The target was a reductase from Lactobacillaceae.

Target sequence: MLYKYKKDYEKIVMGFLSYLTDFKNIRNLKDEMKLYNQTDEYQIFLYRPEPDQDFVGIVGIQMTEQFVMLRYISLAPNYRDQQNEFNLLADLAHAFPNDEVLATPEYARLLSDFTRQNHG

Starting antibody Fv, with its heavy chain (HC) and light chain (LC) each numbered sequentially: VH: QVQLVQSGAEVKKPGASVKVSCKASGYTFTDSFIHWVRQAPGQGLEWIGKIDPEDDETHFNQKFEDRATLTVDRSTSTVYMELSSLRSEDTAVYYCAKIDRGDLEYWGQGTTVTVSS VL: DIQMTQSPSSLSASVGDRVTITCRTSGNVRIELAWYQQKPGKAPKLLIYNAYSLADAVPSRFSGSGSGTDYTLTISSLQPEDFATYYCQHESKNSYTFGGGTKVEIK

All structures and binding changes described here are computational predictions, not experimental observations.

The binder with LC Glu32Leu was predicted to underperform the starting design, which served as the first template. In CDR-L1, Glu32 had packed against target Lys4 and formed a salt bridge with it, while lying near the like charge of target Asp40. The mutant could not be placed reliably on the target. Leucine may have offered too little in return for the lost charge pair, and the glutamate stayed.

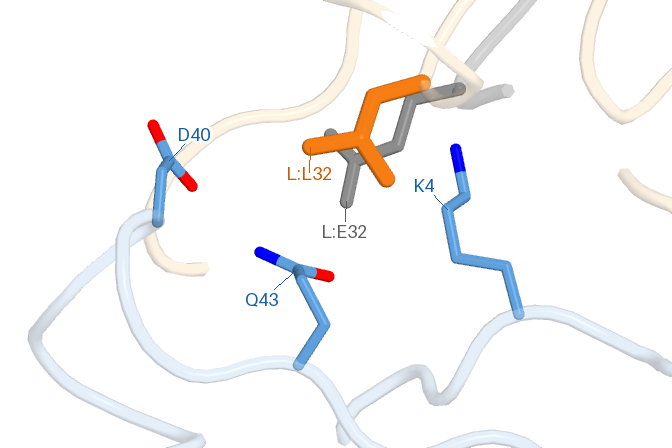
LC Glu32Leu beside target Lys4, Asp40 and Gln43, with the old side chain in gray, the new one in orange and target residues in blue. The close-ups each come from a single predicted structure, whose polar contacts are dashed; some don't hold up in repeat predictions, and the text doesn't count them.

For LC Glu91Arg, the computed binding verdict was unfavorable. This CDR-L3 glutamate had formed a salt bridge with target Lys6, and the mutant gave no dependable model of the complex. Reversing the charge next to a lysine would be expected to turn attraction into repulsion, so that was the likely cause. The template was unchanged.

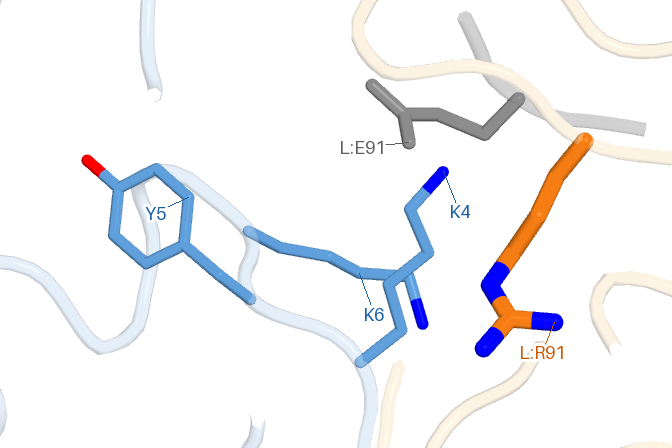
LC Glu91Arg with target Lys4, Tyr5 and Lys6.

LC Tyr96Trp came next, and the prediction was reduced binding. Tyr96, also in CDR-L3, had only grazed target Lys6 and Asp8. A larger ring might have closed that gap or crowded it, but the mutant's binding position was too uncertain to show what happened. The tyrosine was retained.

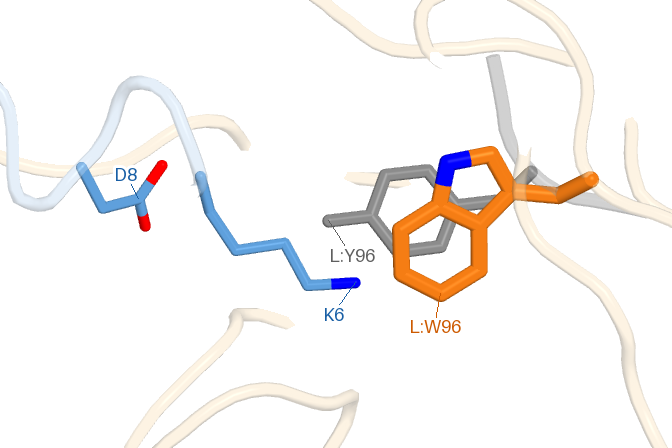
LC Tyr96Trp with target Lys6 and Asp8.

HC Lys50Arg likely made the antibody a tighter binder than the template. The contacts did not explain this. In CDR-H2, Lys50 had formed a salt bridge with target Asp8, whereas the arginine lacked that bridge and sat near the positive charge of target Lys7. Arginine keeps the charge and adds a broad, flat guanidinium group, but no new favorable contact could be assigned to it. This mutant became the template.

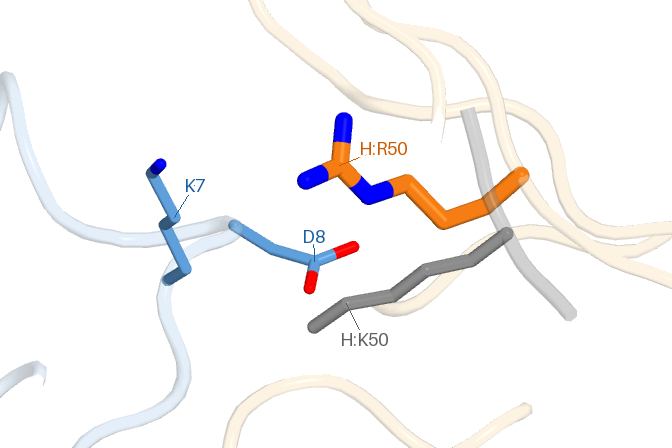
HC Lys50Arg with target Lys7 and Asp8.

Following LC Tyr49Glu + LC Tyr96Phe, the antibody was expected to bind much less tightly. Tyr49, a framework residue just before CDR-L2, had packed against target Tyr3 and hydrogen-bonded to it, while Tyr96 had made only its glancing contacts. No convincing bound arrangement emerged for the mutant. Trading an aromatic partner of Tyr3 for a carboxylate was a plausible cost, but the effects of the two mutations could not be separated. Neither was kept.

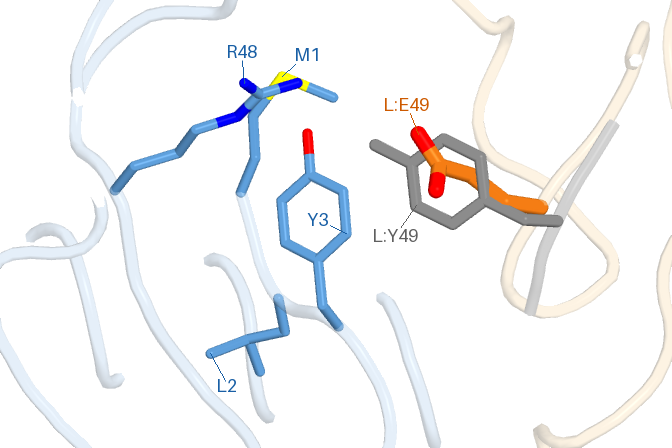
LC Tyr49Glu, laid onto the earlier design's pose, with target Met1, Leu2, Tyr3 and Arg48.

LC Ala51Thr was predicted to favor complex formation. Neither alanine nor threonine at this CDR-L2 position made a persistent contact with the target, so the interface offered no direct explanation. The β-branched side chain may have influenced how the loop presented its neighbors, LC Asn50 and Tyr52, which did touch the target, though that remained a guess. Thr51 joined HC Arg50 in the template.

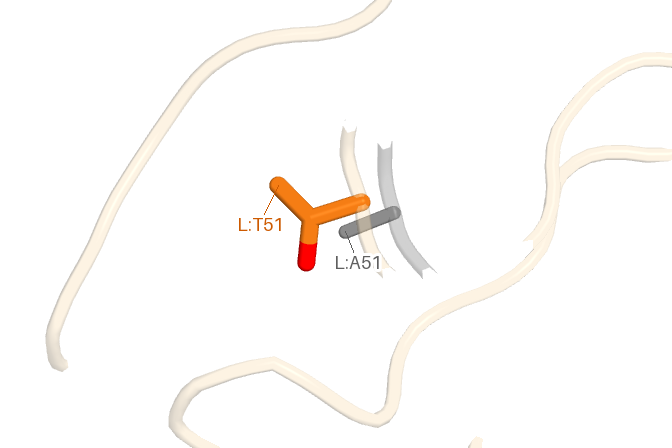
LC Ala51Thr, with no target residue close enough to be drawn.

The binder with HC Asp100Asn + LC Tyr96Phe fell far short of the template in predicted binding. Position 100, in CDR-H3, kept its backbone hydrogen bond to target Tyr9. Phe96 lost the light contact that tyrosine had made with target Lys6 and Asp8, and LC Arg30 gained packing against the target's own Phe96. These small shifts hardly accounted for so large a drop. The missing negative charge near a lysine-rich loop could have mattered, as could the missing hydroxyl. LC Tyr96Phe had now appeared in two much weaker predictions, though never alone, and this pair was also dropped.

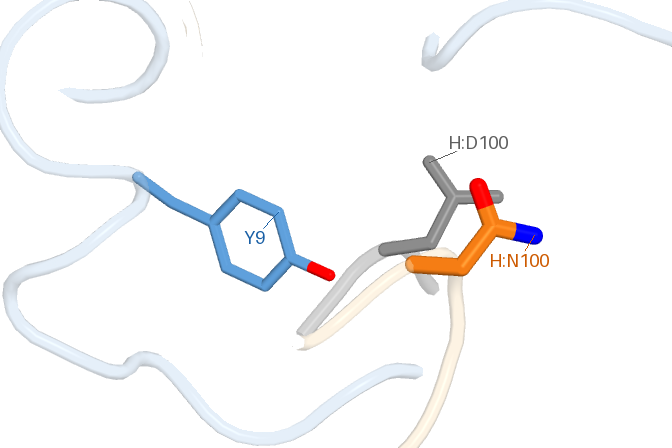
HC Asp100Asn with target Tyr9.

For HC Phe33Trp + LC Arg30Ser, the modelled binding verdict was strongly unfavorable. Phe33, in CDR-H1, had packed against target Lys7 and Asp8. Arg30, in CDR-L1, had packed against target Met63, hydrogen-bonded to the backbone of target Thr64 and formed a salt bridge with target Asp99. The mutant had no trustworthy pose. Serine lacks the reach and charge for that set of contacts, and tryptophan may have been too bulky for its site, so either or both could have been responsible. The template stood.

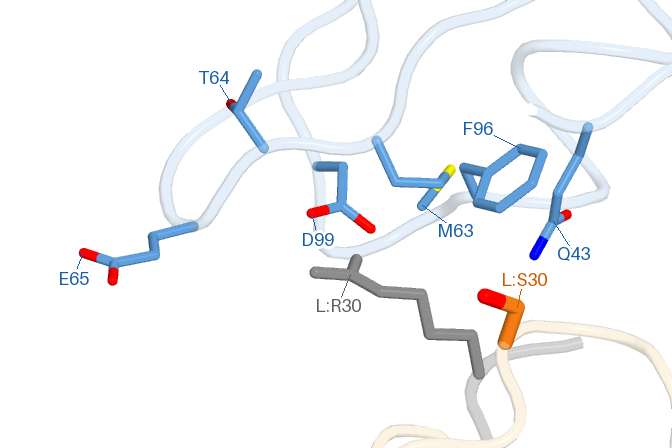
LC Arg30Ser, laid onto the earlier design's pose, with nearby target residues including Met63, Thr64 and Asp99.

With LC Glu32Phe + LC Tyr49Phe, the prediction was enhanced binding. In the current template, Glu32 had packed against target Lys4 and made its salt bridge with target Lys6. Phe32 gave up the bridge but packed against target Lys4, Gln43, Phe45 and Met63, a largely nonpolar surface well suited to a ring. Phe49 lost the hydrogen bond to target Tyr3 but still packed against it.

Evidently the charge at LC 32 and the hydroxyl at LC 49 were dispensable in this combination. The earlier leucine may have been too small, or the wrong shape, to cover the same surface, although it was tried on a different template. The broader packing was a reasonable explanation for the gain, but neither mutation was tested alone. Both were carried forward.

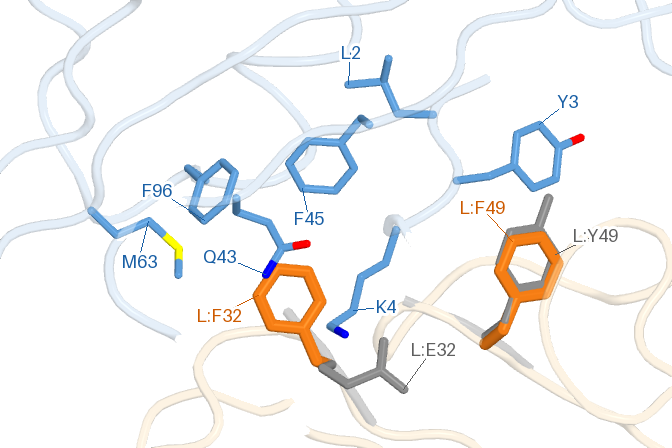
LC Glu32Phe + LC Tyr49Phe with nearby target residues including Tyr3, Lys4, Gln43, Phe45 and Met63.

HC Phe33Leu likely made the antibody a looser binder than the template. Leucine still packed against target Lys7 and Asp8, but contacts moved elsewhere. Hydrogen bonds appeared from the HC Thr30 backbone to target Lys11 and from LC Ser67 to target Asn98, and LC Lys93 packed against target Asp40. Meanwhile, the HC Gly102 backbone lost its hydrogen bond to target Lys6, and LC Asn94 lost its packing on target Lys7. A flat ring perhaps seated this target loop better than a branched side chain did. Phe33 stayed.

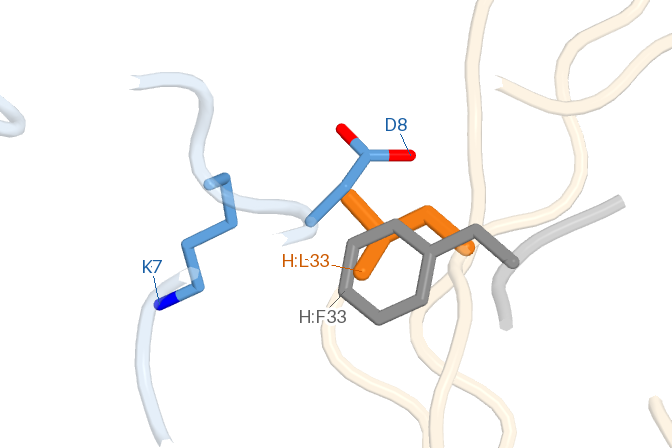
HC Phe33Leu with target Lys7 and Asp8.

Following LC Asn50Gly, binding was predicted to be much weaker. The CDR-L2 asparagine had hydrogen-bonded to the backbone of target Leu2, and glycine made no lasting contact. LC Ile31 also lost its packing against target Phe45 and Phe96. LC Arg30 gained packing on that same Phe96 and the LC Glu91 backbone gained a hydrogen bond to target Lys4, apparently without compensating. Removing a polar anchor and adding backbone flexibility probably unsettled the neighboring hydrophobic contacts. The mutation was discarded.

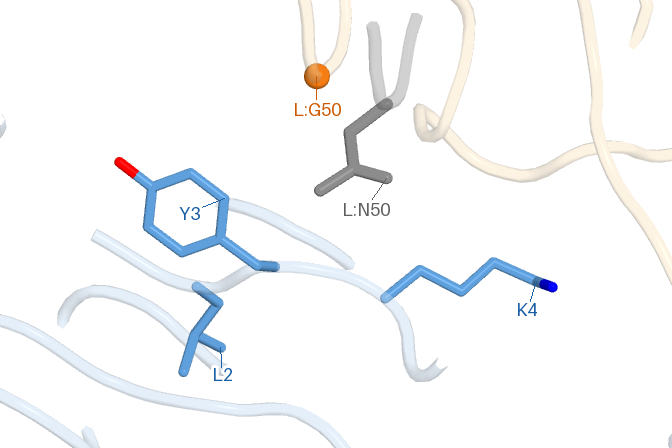
LC Asn50Gly with target Leu2, Tyr3 and Lys4.

HC Arg101Asp + HC Asp103Phe was predicted to strongly disfavor complex formation. In CDR-H3, Arg101 had packed against target Tyr3 and Arg48, despite sharing the latter's charge, and hydrogen-bonded to the backbone of target Pro51. Asp103 had formed a salt bridge with target Lys6. The mutant's placement on the target was unresolved. Aspartate at 101 might have seemed a good match for Arg48, but it offers little packing surface, and phenylalanine at 103 cannot form a salt bridge. Either loss could have contributed, and the template was retained.

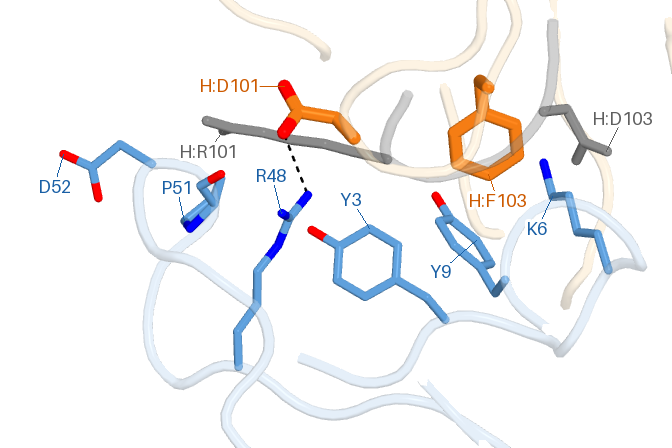
HC Arg101Asp + HC Asp103Phe with nearby target residues including Tyr3, Lys6, Arg48 and Pro51.

The binder with HC Phe33Asn underperformed the template in the predictions. Asparagine packed against target Asp8 but no longer against target Lys7. HC Arg50 now packed on that lysine, LC Asn94 hydrogen-bonded to its backbone, and LC Lys93 packed against target Asp40. As with leucine, a smaller side chain came with new contacts elsewhere and a poorer result, suggesting that the phenyl ring's size and shape suited this site. Phe33 again stayed.

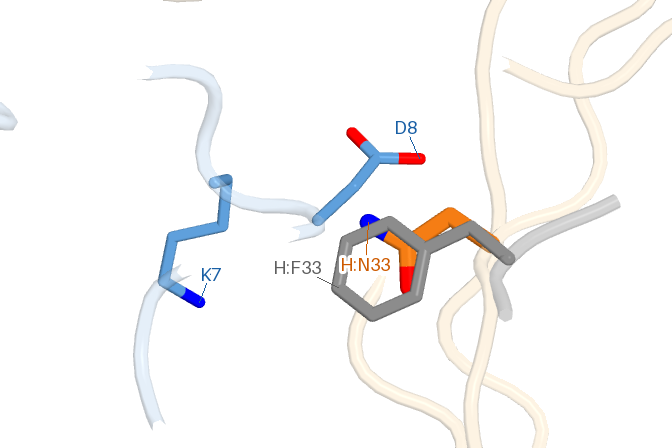
HC Phe33Asn with target Lys7 and Asp8.

For HC Arg101Tyr + HC Asp103Glu, the computed binding verdict was favorable. Tyr101 kept the packing against target Tyr3 and Arg48 without the like-charge repulsion, and extended it to target Phe55. It gave up the hydrogen bond to the backbone of target Pro51, but formed one to target Asp54 and, through its own backbone, another to target Tyr9. Glu103 preserved the salt bridge with target Lys6. Elsewhere, LC Asn94 gained a hydrogen bond to target Asp8, while the HC Asp100 backbone lost its bond to target Tyr9. Unlike the previous pair at these positions, this one kept both bulk at 101 and an acid at 103, which probably mattered, although the credit could not be divided. Both mutations were adopted.

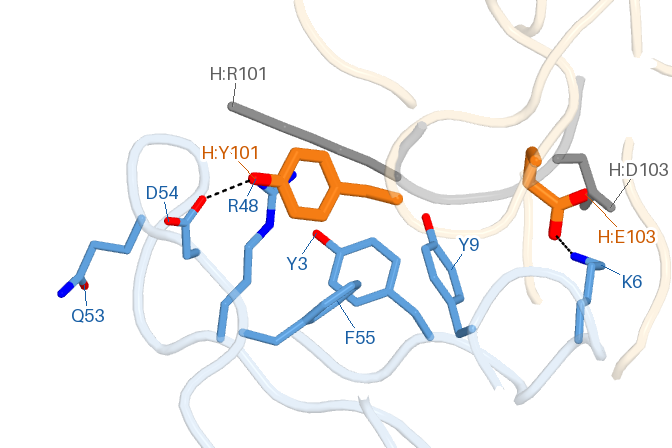
HC Arg101Tyr + HC Asp103Glu with nearby target residues including Tyr3, Lys6, Tyr9, Arg48, Asp54 and Phe55.

That mutant was the best design overall, with a confidently modelled interface and far better predicted binding than the start. It carried HC Lys50Arg + Arg101Tyr + Asp103Glu and LC Glu32Phe + Tyr49Phe + Ala51Thr.

Final sequence: VH: QVQLVQSGAEVKKPGASVKVSCKASGYTFTDSFIHWVRQAPGQGLEWIGRIDPEDDETHFNQKFEDRATLTVDRSTSTVYMELSSLRSEDTAVYYCAKIDYGELEYWGQGTTVTVSS VL: DIQMTQSPSSLSASVGDRVTITCRTSGNVRIFLAWYQQKPGKAPKLLIFNTYSLADAVPSRFSGSGSGTDYTLTISSLQPEDFATYYCQHESKNSYTFGGGTKVEIK

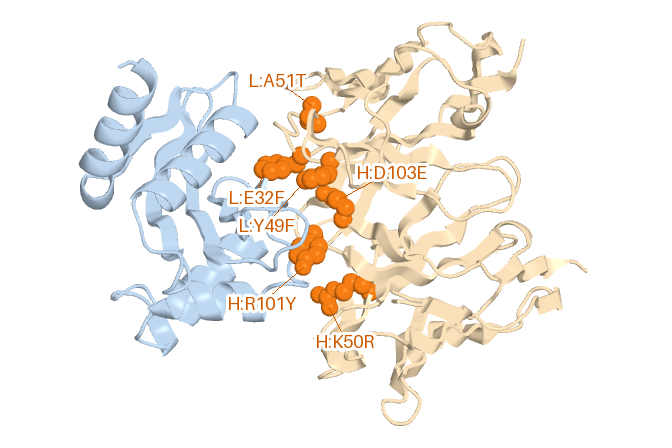
The whole final complex, with the target in pale blue, the binder in pale orange and side chains that differ from the start as orange spheres.

Overall, the predictions favored acidic partners for the target's N-terminal lysines: LC Glu91 against Lys4 and Lys6, HC Glu103 against Lys6, and the untested HC Glu57 and Glu54 against Lys7 and Lys11. The best design also placed aromatic rings at several packing sites, with HC Phe33 on target Lys7 and Asp8, LC Phe32 on target Phe45 and Met63, and HC Tyr101 and LC Phe49 both on target Tyr3. It retained the amide of LC Asn50 for the target's Leu2 backbone, the long basic side chain of LC Arg30 for target Asp99, and tyrosine at LC 96. HC Arg50 and LC Thr51 were preferred for reasons the contacts did not reveal.

The predictions argued against a positive charge at LC 91, glycine at LC 50, leucine at LC 32, tryptophan at LC 96 and smaller side chains at HC 33. On the weaker evidence of paired mutations, they also discouraged acids at LC 49 and HC 101, removing the charge at HC 100, HC 103 or LC 30, tryptophan at HC 33 and phenylalanine at LC 96.